The target is a bacterial Tox-SHH domain-containing protein, possibly just one domain of it, and the binder is a 70-residue miniprotein.

Target sequence: MRKGEINYVHFNKTHKDSLPKPKGDGPNGGRLQSHHGLQQEWVKNNFSQYGYDSKLAPTITVETGKGLPHTIITNAQTARRNERVASGVGKWSTTLQEEMQFMVGDLTKAGFSRDTTSQVLEQQYKMLDKLGVKYERIDY

Starting binder sequence: QVRFRGVVFKNQDEYFDFRAEIAKIFLRKNGILGDDELPSNDDIEDVSEYVRENASDEMRRYLLREYLRR

The target's site includes a strand segment with R31 and Q33, a helical stretch with Q40, E41 and K44, and a loop bearing K91 and W92. The binder faces it with its first two helices and the loop between them. Every structure and outcome here is a model prediction, so experiments might show something different. Mutations are always in the binder, and each design is built on the best so far, called the baseline.

True or false: F16H+D17E would outperform the starting baseline? False, it is predicted to underperform. In the binder's first helix, F16 rests against target E41, R81, K91 and W92, while D17 forms a salt bridge with K91. The variant has no reliable pose. A smaller, more polar ring may fill that patch less well, but the longer acid could also be responsible.

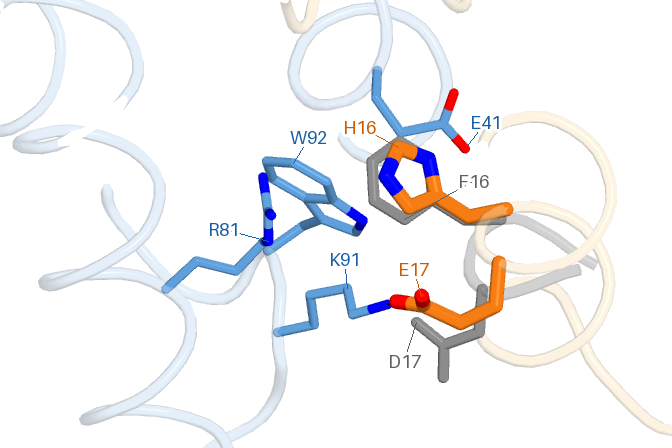
F16H+D17E near target E41, R81, K91 and W92, with old side chains gray, new ones orange and target residues blue. Here and below, any dashes link polar atoms that lie close in one sampled model; only those that persist from model to model count as bonds in the text.

How does D13Q alter the interaction? The modelled interaction is diminished. Binder D13, also in the first helix, lies against target K91, and with glutamine the binder cannot be placed confidently. A short, negative side chain probably suits the neighboring lysine.

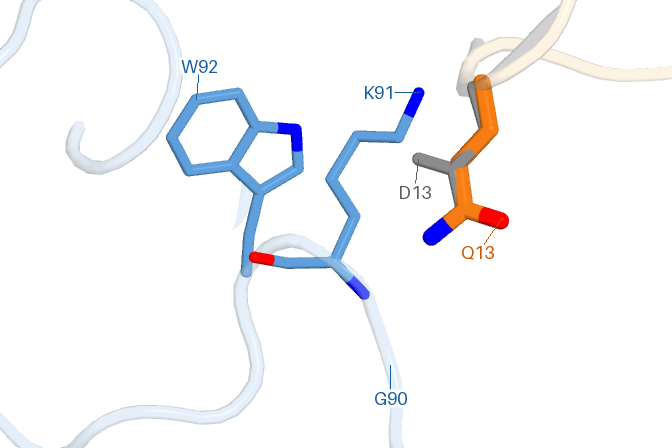
D13Q beside target G90, K91 and W92.

Is S40L+N41S worse at binding than the baseline? Yes, it is predicted to be worse. Binder loop residue S40 hydrogen-bonds to target Q33 and touches T74, while N41, opening the second helix, hydrogen-bonds to target Q39 and Q77. Leucine has no polar group and serine has less reach, so either might account for the uncertain pose that results.

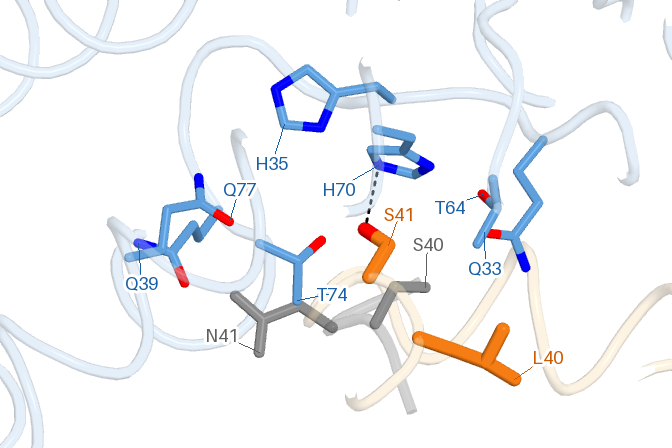
S40L+N41S with target Q33, Q39, T74 and Q77.

Would ordering D17G+E37V give you a better binder? No, expect a worse one. Binder loop residue E37 only grazes target K66, but glycine at 17 gives up the salt bridge to target K91 and may loosen the helix. No dependable pose emerges to separate the two effects.

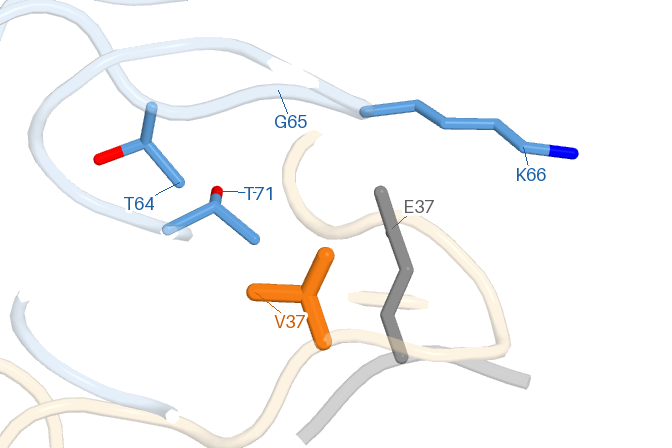
E37V near target T64, G65, K66 and T71.

Does N41D disrupt association with the target? No, predicted association is strongly promoted. The aspartate sits against target Q39, without the asparagine's hydrogen bonds to Q39 and Q77. Binder L38 gains contact with target T78, and binder D42 loses contact with target H70. These changes do not readily explain so large a gain, though aspartate often stabilizes the start of a helix. N41D joins the baseline.

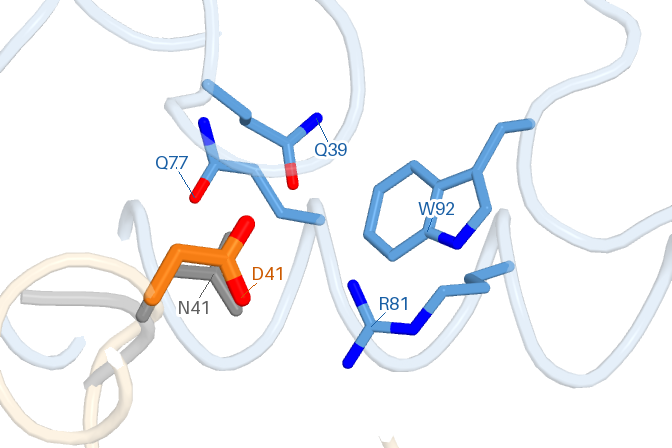
N41D with target Q39, Q77, R81 and W92.

True or false: Y15A+D57S would outperform the new baseline? False, the two roughly tie in the prediction. These positions, in the binder's first and third helices, make no lasting target contact before or after, which probably explains the tolerance. Neither mutation is kept.

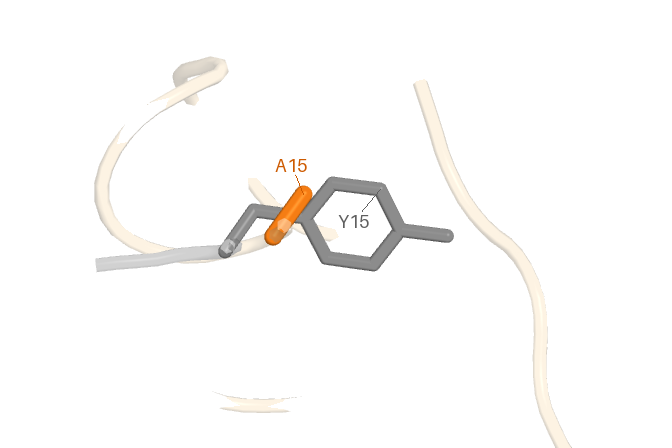
Y15A, with no target residue close enough to draw.

How does F16M+D46E alter the interaction? The computed interaction is greatly diminished, and the pose becomes uncertain. Flexible methionine replaces the ring that lay against target K91 and W92, while glutamate lengthens a second-helix residue that hydrogen-bonded to target H15. Both changes so far that remove the six-membered ring at 16 fare badly, but neither comes alone.

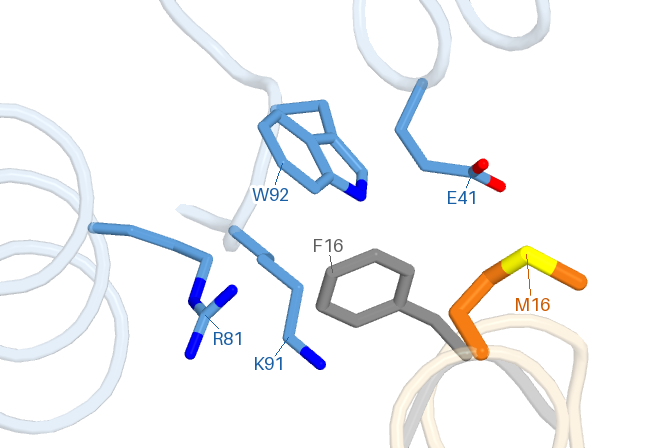
F16M among target E41, R81, K91 and W92.

Is E45N+D46Y worse at binding than the baseline? Yes, far worse by prediction. Binder E45, in the second helix, leans on target Q40 and forms a salt bridge with K44, though it lies near the like-charged target E41. Asparagine may be too short here, or tyrosine too bulky to replace binder D46 beside target H15. Without a trustworthy pose, both remain guesses.

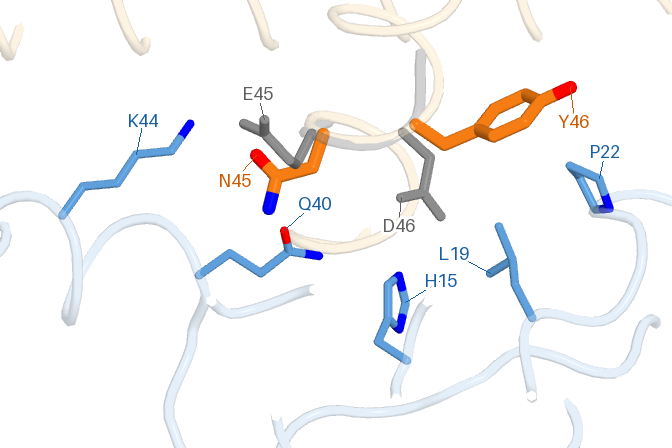
E45N+D46Y laid onto the earlier design's pose, near target H15, Q40 and K44.

Would ordering E45R give you a better binder? No, the model expects a worse one. Arginine still lies against target Q40 and adds a hydrogen bond to it, but the salt bridge with target K44 is gone. Putting a positive charge near that lysine plausibly costs more than the new bond returns.

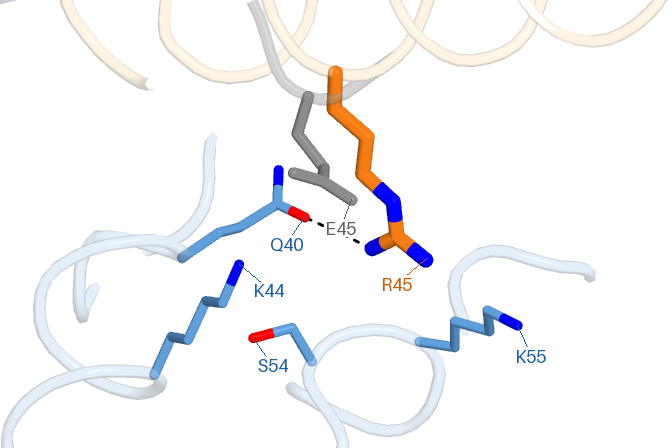
E45R with target Q40, K44, S54 and K55.

Does D17S+E45D disrupt association? Yes, predicted association is severely disrupted, and no clear pose remains. Serine cannot form a salt bridge with target K91, and aspartate keeps its charge but has less reach toward target K44. Both lysine contacts may suffer at once.

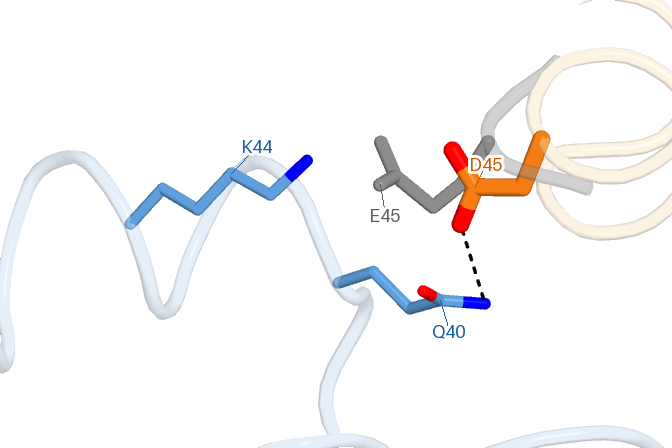
E45D near target Q40 and K44.

True or false: S40L+D43E would outperform the baseline? False, it is predicted to fall far short. Binder D43, in the second helix, forms a salt bridge with target R31 and a hydrogen bond with Q33, which binder S40 also bonds. The variant cannot be positioned reliably. Either glutamate's extra length or leucine's greasy bulk could upset this polar cluster.

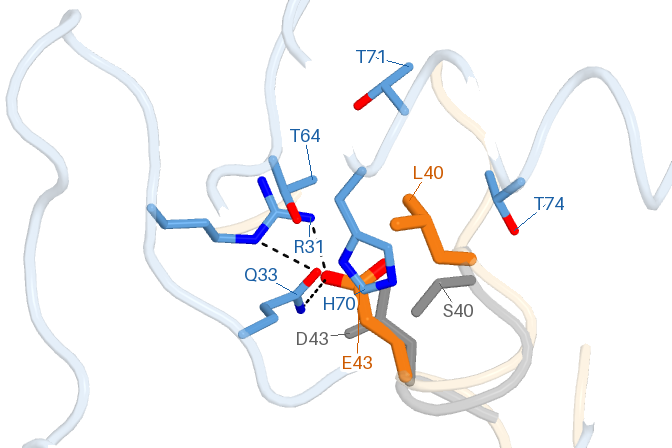
S40L+D43E with target R31, Q33, H70 and T74.

How does R19H+I32T alter the interaction? It is sharply diminished in the model. In the binder's first helix, R19 forms a salt bridge with target E41 despite lying near target K44, whereas histidine makes no lasting contact. In the binder's loop, T32 trades isoleucine's packing on target R31 for a backbone hydrogen bond, and binder S40 loses its bond to target Q33. The missing salt bridge is a plausible cause, though it is not isolated.

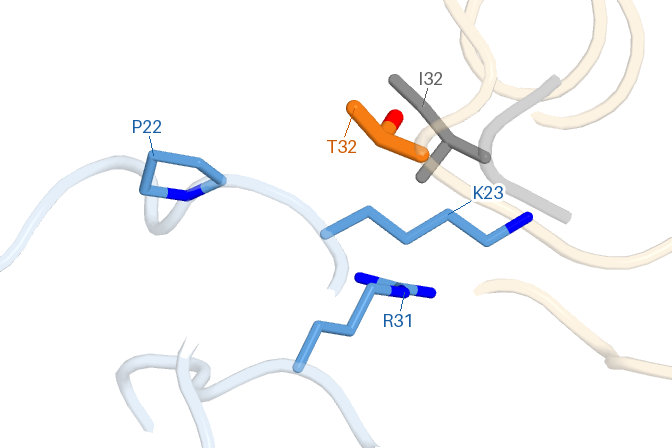
I32T beside target P22, K23 and R31.

Is F16Y+E45Q worse at binding than the baseline? No, it is predicted to be far better. Tyrosine keeps a ring against target E41, K91 and W92, although contact with R81 goes. Glutamine still rests on target Q40 and now hydrogen-bonds to both E41 and K44. A neutral amide of glutamate's length can serve both charges without repelling either, which may help, but the credit belongs to the pair. Elsewhere, binder D42 settles against target H36 and binder S40 loses its bond to target Q33. Both mutations enter the baseline.

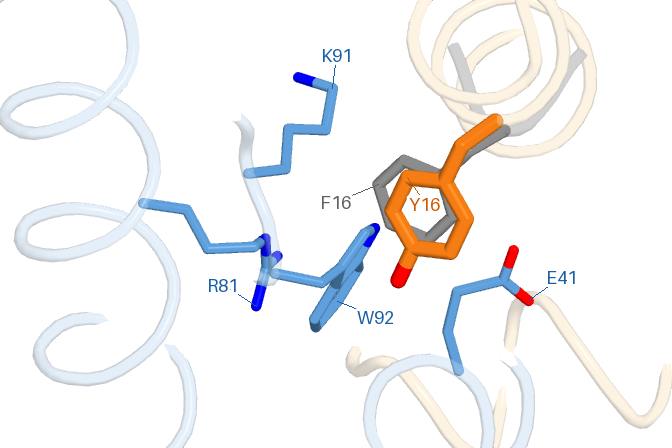
F16Y among target E41, R81, K91 and W92.

Would ordering E37Y+L38V give you a better binder? No, expect an equivalent one. In the binder's loop, tyrosine lies against target T64, where glutamate only brushed G65 and K66, and valine preserves leucine's contact with target T78. The added contact brings no evident net benefit, and the baseline stays.

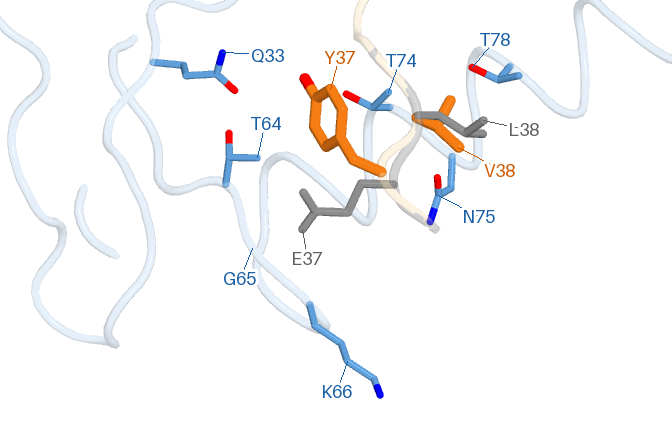
E37Y+L38V near target T64, G65, K66 and T78.

Does E37K+D46N disrupt association? Yes, heavily, according to the prediction, and the pose shifts. Lysine settles against target T64 and T71, while binder position 46 swaps a faint contact with target Q40 for one with H15. These contacts explain little. Losing two acids and adding a base may suit this lysine-rich site poorly.

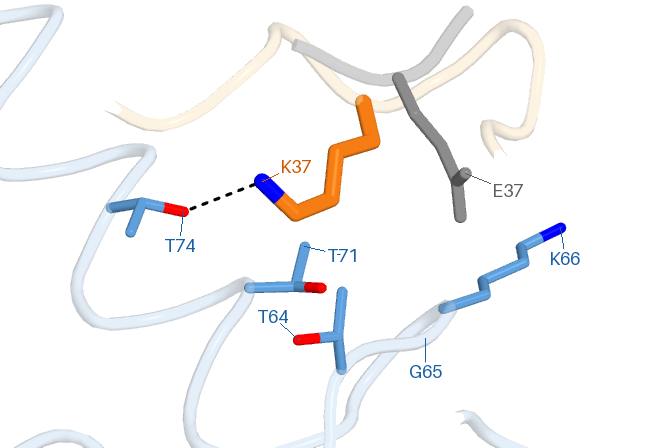
E37K near target T64, K66 and T71.

True or false: S40N would outperform the baseline? False, the modelled result is about a tie. Asparagine restores the hydrogen bond to target Q33 and still touches T74. However, binder L38 loses contact with target T78, binder D41 with target Q39, and binder D42 with the backbone of target H36. The gain and losses may cancel, and serine stays.

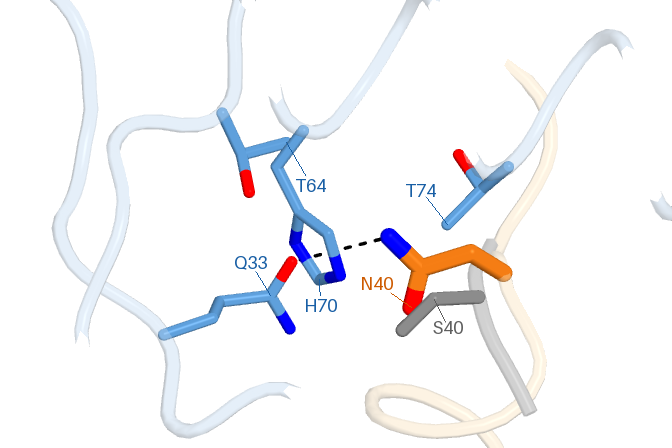
S40N with target Q33, T64, H70 and T74.

How does V7F+N54K alter the interaction? The predicted interaction is enhanced. Neither position, in the binder's second strand and second helix respectively, touches the target steadily before or after, so contacts do not explain the gain. An effect on the binder's own fold is possible. Both mutations are carried forward.

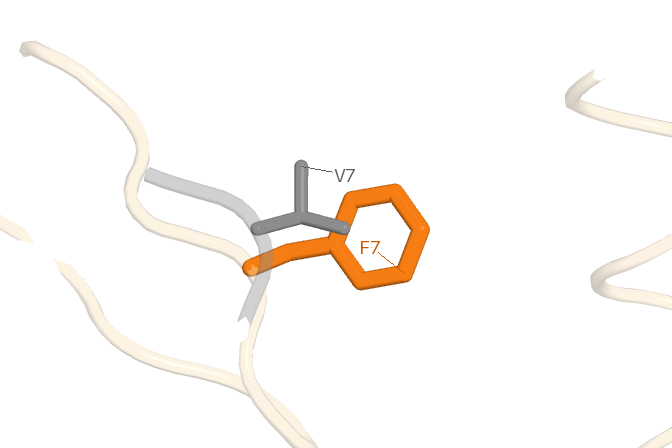
V7F, with no target residue close enough to draw.

Is D41N worse at binding than the baseline? Yes, it is computed to be far worse. In this baseline, binder D41 rests on target Q39 and hydrogen-bonds to the backbone of target Q40 and E41, despite sharing the latter's charge. Asparagine bonds only to Q39, and binder D13 also loses its bond to the backbone of target K91. A carboxylate is a strong partner for backbone NH groups, which may explain why aspartate wins in both directions of this swap.

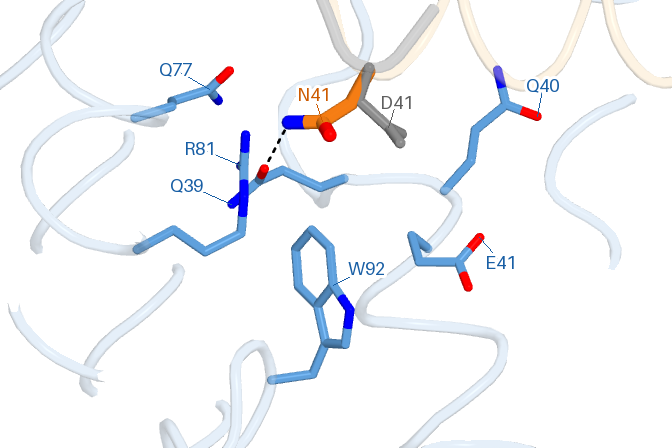
D41N with target Q39, Q40 and E41.

Would ordering L38A+E49H give you a better binder? No, the prediction is a much worse one, with no credible pose. Alanine trims the loop side chain that touched target T78, and histidine replaces the second-helix acid that formed a salt bridge with target K55. Either loss could be responsible.

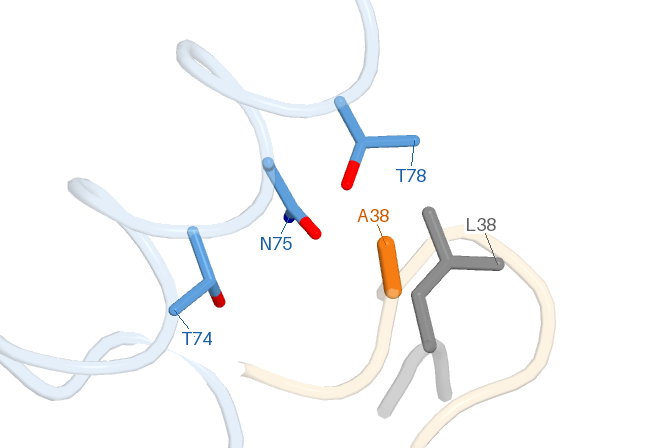
L38A near target T74, N75 and T78.

The best design overall is therefore the baseline carrying V7F+F16Y+N41D+E45Q+N54K. It is predicted to bind far better than the start, with a confidently modelled interface.

Final binder sequence: QVRFRGFVFKNQDEYYDFRAEIAKIFLRKNGILGDDELPSDDDIQDVSEYVREKASDEMRRYLLREYLRR

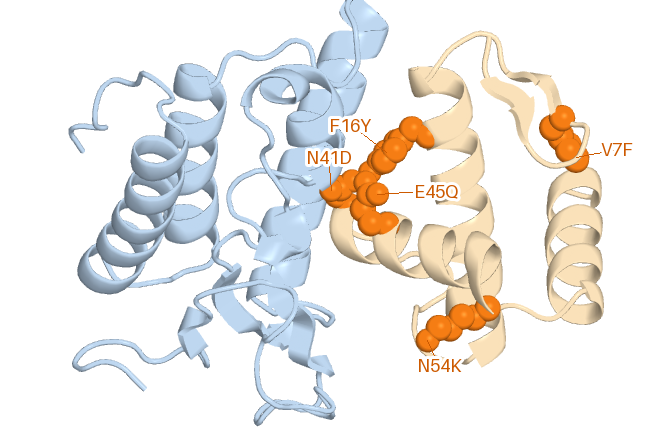
The final complex, with the target pale blue, the binder pale orange and side chains that differ from the start as orange spheres.

What does this target want from a binder? The predictions favor a polar second helix with closely matched side chains. The clearest preference is aspartate at binder 41, against the backbone of target Q40 and E41. Beside it, binder D42 bonds to target H36 and Q40, and binder D43 to target R31 and Q33. Binder 45 appears to need a long side chain compatible with target E41 and K44, such as glutamine, and binder E49 supplies an acid for target K55.

On the first helix, the predictions favor tyrosine or phenylalanine at 16 against target K91 and W92, aspartates at 13 and 17 beside that lysine, and arginine at 19 for target E41. In the loop, they favor a small polar residue at 40 and leucine or valine at 38 against target T78. Much of this rests on paired mutations, so the individual preferences are tentative.

The clearest things to avoid are asparagine at binder 41, glutamine at 13 and arginine at 45, each predicted to weaken binding on its own. Designs that give up salt bridges with no replacement, put leucine at 40 or change D46 also fare poorly, though a second mutation may share the blame.